Client: The target is the UPF0250 protein GCM10007876_29280, from Oceanospirillaceae.

Target sequence: MQNQEPPKIEFPCPGYPIKVLGENAHDFQDFVIETLRGLMPEDDIDLLGMRSAPSRNGRFLSITVKIVAQSEGHLSTIHETFMSSSRVRMVL

Starting nanobody sequence: DVQLQESGGGLVQAGGSLRLSCAASGSISSPLVMGWWRQAPGKEREFVARIDKVGDIILADSVKGRFTISIDSAENTLALQMNRLKPEDTAVYYCFAISRKKYWGQGTQVTVSS

The two are predicted to dock like this:
Amino acid sequence: MQNQEPPKIEFPCPGYPIKVLGENAHDFQDFVIETLRGLMPEDDIDLLGMRSAPSRNGRFLSITVKIVAQSEGHLSTIHETFMSSSRVRMVL
Amino acid sequence: DVQLQESGGGLVQAGGSLRLSCAASGSISSPLVMGWWRQAPGKEREFVARIDKVGDIILADSVKGRFTISIDSAENTLALQMNRLKPEDTAVYYCFAISRKKYWGQGTQVTVSS
């Protein structure tokens, strides 16, 4: 173990928040949904609770969605997949 | 140019097995994720399974314990071993890959008769 305390997150972790920031395009939320649908079963994505918010100047759109995270590797793959797209600025 | 090509679909009786294969063209190198979707008539397409570049696997609950996904990185070939098939597994099965772009195959029909 890399530190003396156990990890705080146990997997699978329901309700794990993912935030994706990207260019404010009409289909950006659909892009986030379709990306997640390629990475996990649809039942593991909280589509009803998904939220979008534009940046103050409207140049960016932030999509927040909760998922069931299966492992650190699952989260790493989600981050890497989103960051491979030129449409995505940041993943939190 | 055909970038993903599925094979191995067909007609099988309930309880039987099929093995699907998906060959990736050389233009898809080092994918982050490869996997399978399926779509039955009149239904939305459904996630089946995926495997990432380090071999981490996610399966849909409906196929856990019955389906196995694997990749032959030397051949750039994805496989889906489907055991104890049920009529509910009847669908067109699509291979997909994610790299800098997302790729889908044309699909292969799997029909499971009772």

Consultant: The structures and outcomes here are all computed predictions, with no measurements of binding behind them.

Client: With the starting nanobody as the reference, what does V33S in CDR1 do?

Consultant: It ranks far lower. The binder's Val33 rests against target Leu39, and with serine the nanobody has no reliable placement. A small polar side chain is probably a poor substitute for valine beside a hydrophobic leucine.

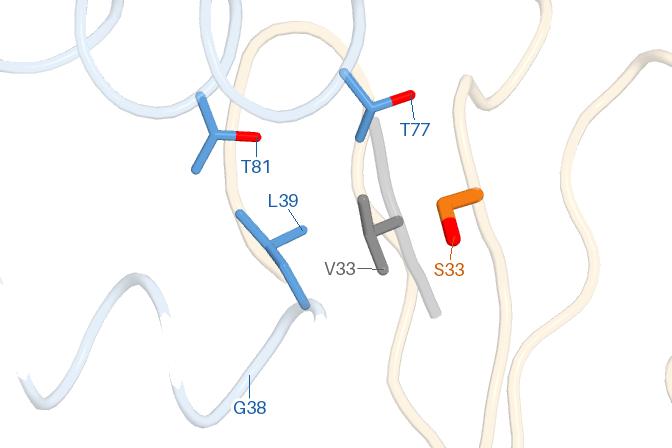
V33S beside target Gly38, Leu39, Thr77 and Thr81, with the old side chain gray, the new one orange and target residues blue. Only one of the repeated predictions is pictured each time, with dashes for its possible hydrogen bonds; the description keeps to bonds found in a majority of the models.

Client: What about R50G in CDR2?

Consultant: This also ranks far lower. The binder's Arg50 both lies against target Leu39 and hydrogen-bonds to its backbone. Glycine has no side chain for either job, which may be why the modelled complex becomes uncertain.

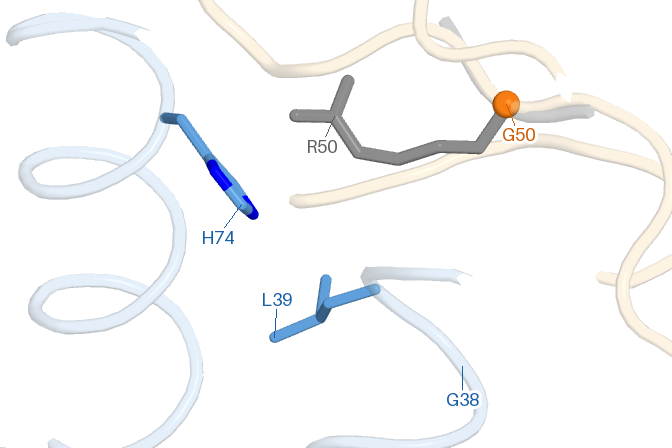
R50G laid onto the reference's pose, near target Gly38, Leu39 and His74.

Client: How does F96Y/I98A in CDR3 fare?

Consultant: The pair ranks lower. In the reference, binder Phe96 covers target Gly38 and binder Ile98 meets target Thr81. Tyrosine adds a hydroxyl and alanine removes hydrophobic bulk, but the variant's position is unclear and this trial cannot separate their effects.

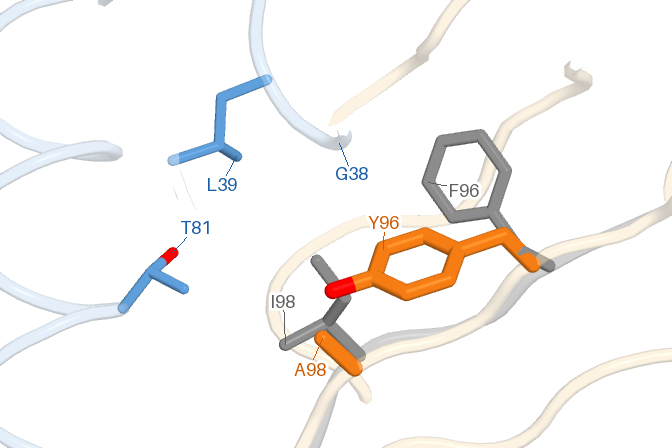
F96Y/I98A with target Gly38, Leu39 and Thr81.

Client: And K53N/D56H in CDR2?

Consultant: It ranks lower, with no dependable binding geometry. Binder Lys53 forms a salt bridge with target Glu80, which neutral asparagine cannot reproduce. Binder Asp56 only grazes target Ser71, Gly73 and His74. Losing the charge pair is a plausible cost, though the histidine may contribute.

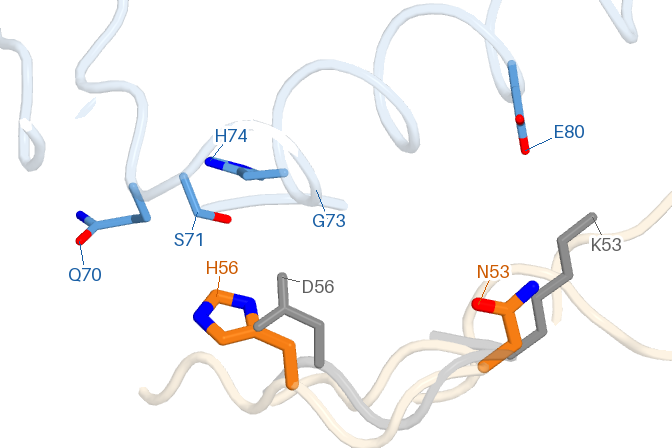
K53N/D56H with target Gln70, Ser71, Gly73, His74 and Glu80.

Client: What happens with D52Q, in the same loop?

Consultant: The design ranks far lower. Binder Asp52 hydrogen-bonds to target Thr77, whereas the glutamine variant cannot be placed with confidence. Glutamine can form hydrogen bonds too, so the site seems to need aspartate's shorter reach, its charge, or both.

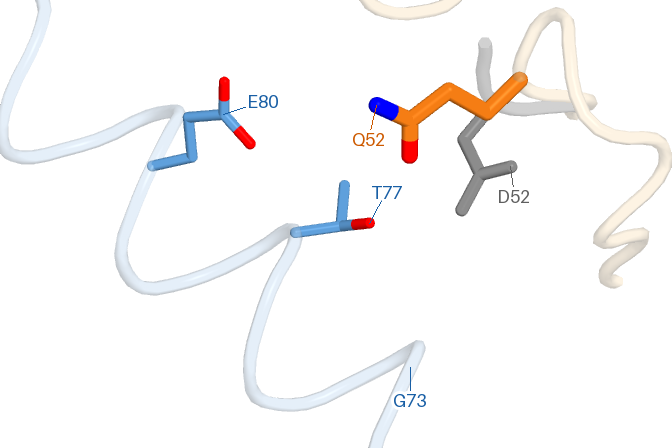
D52Q overlaid on the reference's pose, near target Gly73, Thr77 and Glu80.

Client: What does L32D/R50T do, across CDR1 and CDR2?

Consultant: It ranks far lower, and how it would sit on the target is unresolved. Binder Leu32 leans on target Glu80, so aspartate could bring two negative charges together. Threonine is probably too short to copy the bond from binder Arg50 to the target's Leu39 backbone. Either edit could be responsible.

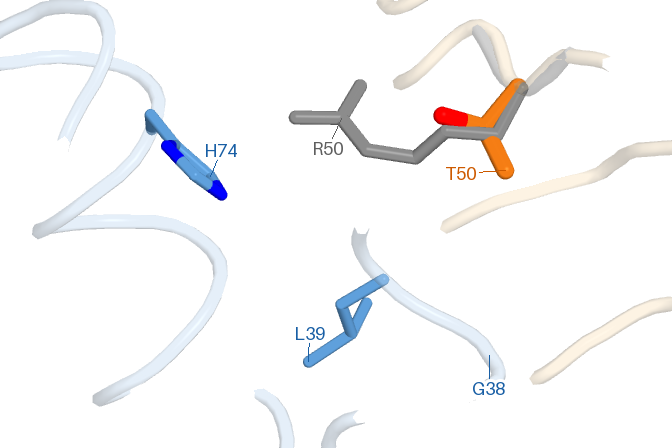
R50T superimposed on the reference's pose, near target Gly38, Leu39 and His74.

Client: How about K101D in CDR3?

Consultant: This ranks higher and becomes the reference. Neither lysine nor aspartate makes a lasting contact with the target here, so contacts don't explain the gain. The edit interrupts the binder's positive run of Arg100, Lys101 and Lys102 and might ease repulsion within the loop, but that is conjecture.

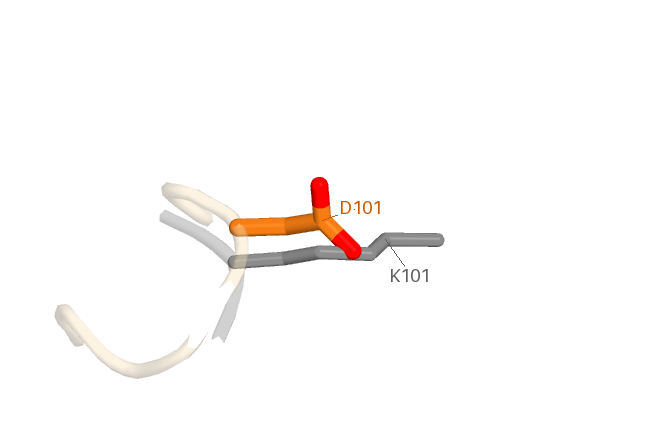
K101D, with no target residue close enough to draw.

Client: With Asp101 carried forward, what comes of L32Y/I98S?

Consultant: A far lower rank. In this reference, binder Leu32 sits against target Glu80 and Thr81, and binder Ile98 against target Gly38. One becomes a bulky aromatic, the other small and polar, and no trustworthy arrangement emerges. Disrupted packing at either site could account for that.

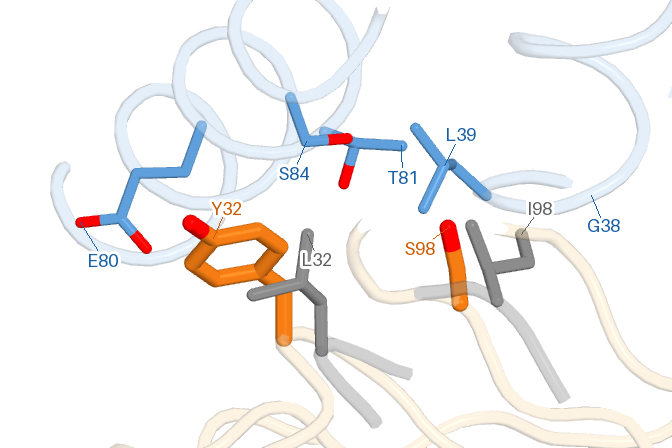
L32Y/I98S with target Gly38, Leu39, Glu80, Thr81 and Ser84.

Client: And L32S/S99R, in CDR1 and CDR3?

Consultant: That ranks far lower too. Where binder Leu32 covers target Glu80 and Thr81, serine merely brushes Thr81. Binder position 99 keeps its backbone hydrogen bond to target Ser84, while binder Lys102 loses its packing against target Thr35. The contacts point toward the missing leucine, although the edits are not separated here.

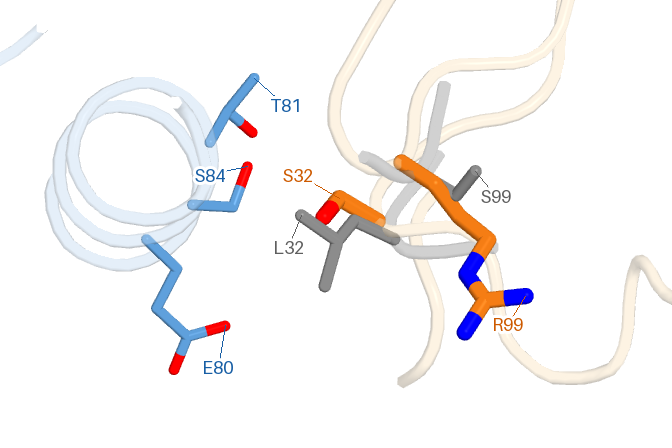
L32S/S99R with target Glu80, Thr81 and Ser84.

Client: What about D56E/F96Y, in CDR2 and CDR3?

Consultant: The pair ranks higher, and both edits join the reference. Binder Asp56 hardly reaches target Gly73, but glutamate, one carbon longer, hydrogen-bonds to target Ser71 and the His74 backbone. Binder Tyr96 keeps the ring against target Gly38 and adds a hydrogen bond to its backbone, which glycine leaves accessible. Binder Lys102 stops packing against target Thr35.

The new bonds plausibly explain the gain, but neither edit can take sole credit. Since tyrosine is accommodated here, I98A looks the likelier problem in F96Y/I98A.

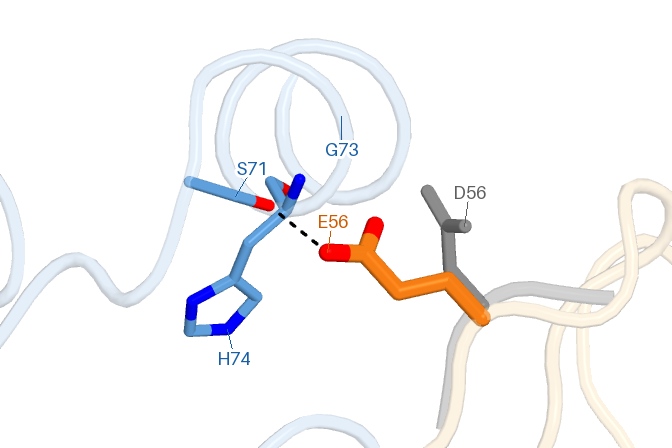
D56E with target Ser71, Gly73 and His74.

Client: How does K102M in CDR3 compare with that?

Consultant: It ranks higher and is carried forward. Binder Lys102 now only skims target Glu34, while methionine lightly touches target Glu34, Thr35 and Gly38. Two framework contacts also appear: binder Trp37 settles against target Gly38, and binder Phe47 makes a backbone hydrogen bond with target Glu42. Methionine's own contacts are faint, so an uncharged side chain may help by letting the surrounding surface fit more closely.

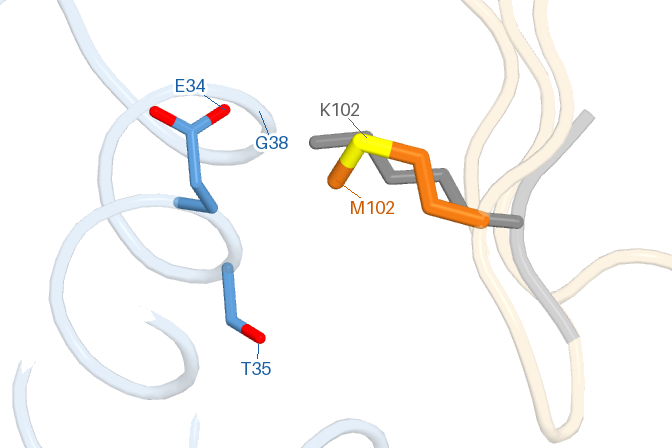
K102M with target Glu34, Thr35 and Gly38.

Client: What does M34A in CDR1 change?

Consultant: The rank stays about the same, so the reference stands. Neither methionine nor alanine at this binder position consistently touches the target. The packing of binder Trp37 against target Gly38 disappears without evident cost, suggesting that this contact is dispensable.

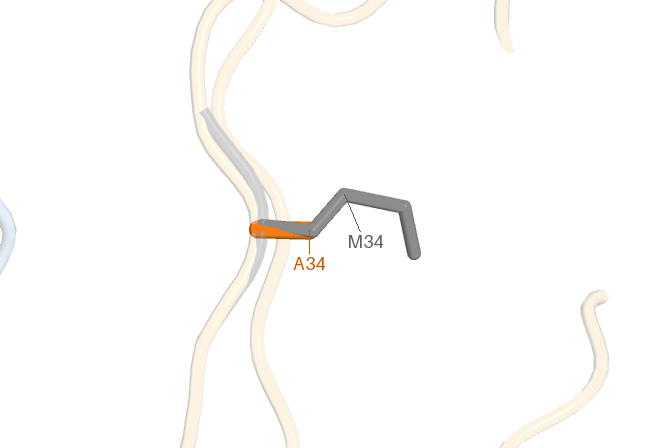
M34A, with no target residue near enough to show.

Client: And R50H, back in CDR2?

Consultant: It ranks far lower. Histidine still lies against target Leu39, but its hydrogen bond goes to the target backbone at Gly38 instead of Leu39. Binder Val33 also loses its contact with that leucine. Taken with the glycine and threonine variants, this suggests that arginine's length and bonding geometry, perhaps with its charge, are hard to replace.

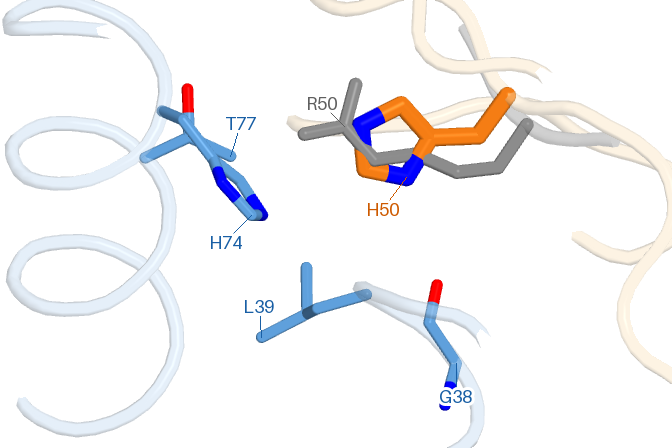
R50H with target Gly38, Leu39, His74 and Thr77.

Client: Where does S99R/M102R in CDR3 rank?

Consultant: Lower than the reference. Binder Arg99 retains the backbone bond to target Ser84. Binder Arg102 engages more than methionine does, pressing against target Glu34 and Thr35 and hydrogen-bonding to the Glu34 backbone. However, binder Ile98 comes away from target Gly38. The added contacts may come at the expense of the loop's fit.

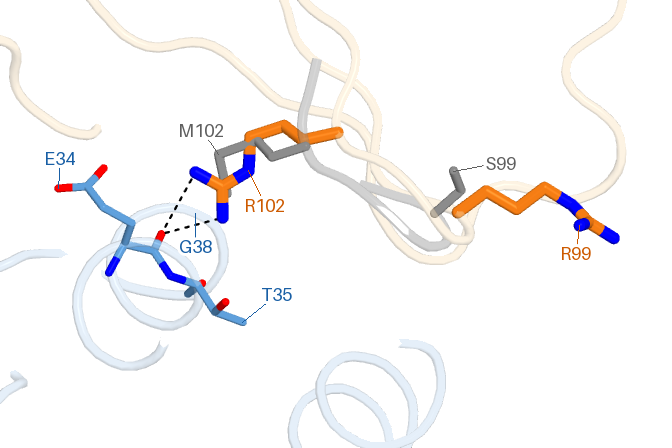
S99R/M102R with target Glu34, Thr35 and Gly38.

Client: What about S99R alone?

Consultant: It ranks about level and is not kept. The backbone bond to target Ser84 fades to a glancing contact, and the links from binder Trp37 to target Gly38 and binder Phe47 to target Glu42 are lost, apparently at little cost. This tolerance implicates M102R in the previous trial. It also supports blaming L32S in L32S/S99R, though that trial uses an earlier reference.

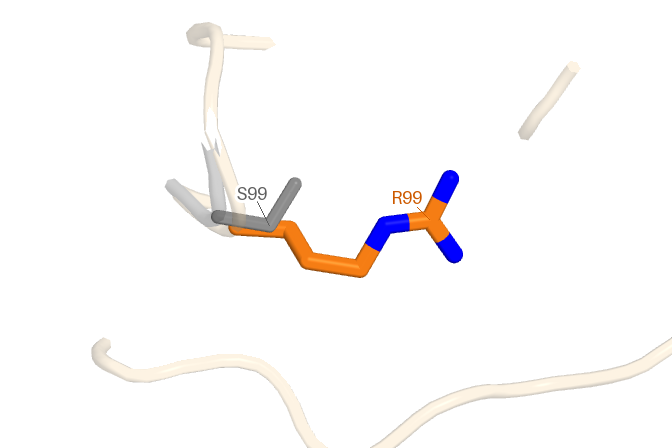
S99R, with no target residue within drawing distance.

Client: And S99R/R100G?

Consultant: Again the rank is essentially unchanged, and the reference stays. Binder Arg100 only flanks target Ser84, Ser85 and Ser86. Its glycine replacement makes a backbone hydrogen bond to Ser84 as binder position 99 gives one up. The bond from binder Phe47 to target Glu42 is also lost. Neither original side chain at the edited positions seems essential.

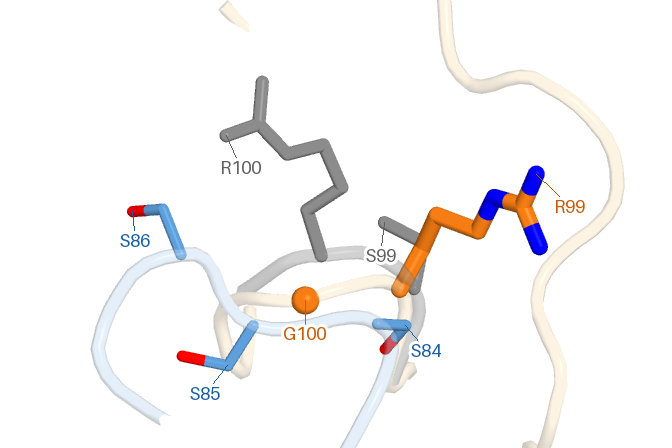
S99R/R100G with target Ser84, Ser85 and Ser86.

Client: Which design is best overall?

Consultant: The one carrying D56E/F96Y/K101D/K102M, which ranks far higher than the start and has a confidently predicted interface.

Final sequence: DVQLQESGGGLVQAGGSLRLSCAASGSISSPLVMGWWRQAPGKEREFVARIDKVGEIILADSVKGRFTISIDSAENTLALQMNRLKPEDTAVYYCYAISRDMYWGQGTQVTVSS

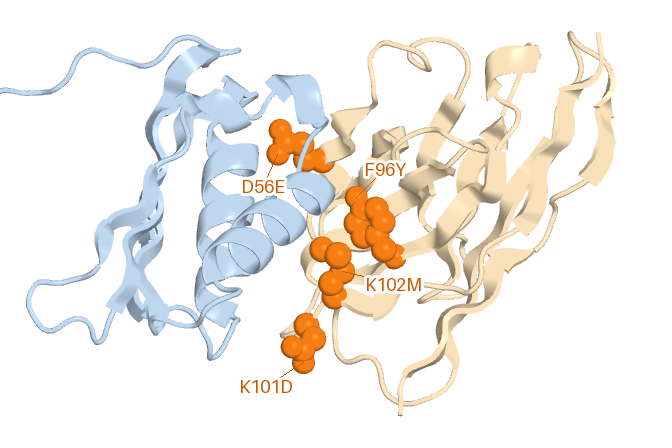
The whole final complex, with the target pale blue, the binder pale orange and side chains that differ from the start as orange spheres.

Client: So what does this target want from a binder?

Consultant: The predictions favor close packing around the target's Gly38 and Leu39, combined with hydrogen bonds to their backbone. On the binder, that means hydrophobic Val33 and the long Arg50 at the leucine, with aromatic Tyr96 and aliphatic Ile98 at the glycine. Binder Leu32 covers target Glu80 and Thr81 on another helix.

Polar contacts seem to need the appropriate reach: the binder's short Asp52 for target Thr77, its longer Glu56 for target Ser71 and His74, and its positive Lys53 for target Glu80. Binder Trp37, Phe47 and Ile58 add packing, and binder Arg45 forms a salt bridge with target Glu34, though no edit tests these four. In CDR3, the predictions prefer aspartate to lysine at 101 and methionine to a positive residue at 102.

They disfavor replacing binder Val33, Arg50 or Asp52 and, on the weaker evidence of paired edits, Leu32, Lys53 or Ile98. Binder positions 34, 99 and 100 tolerate the substitutions tried, without any predicted gain.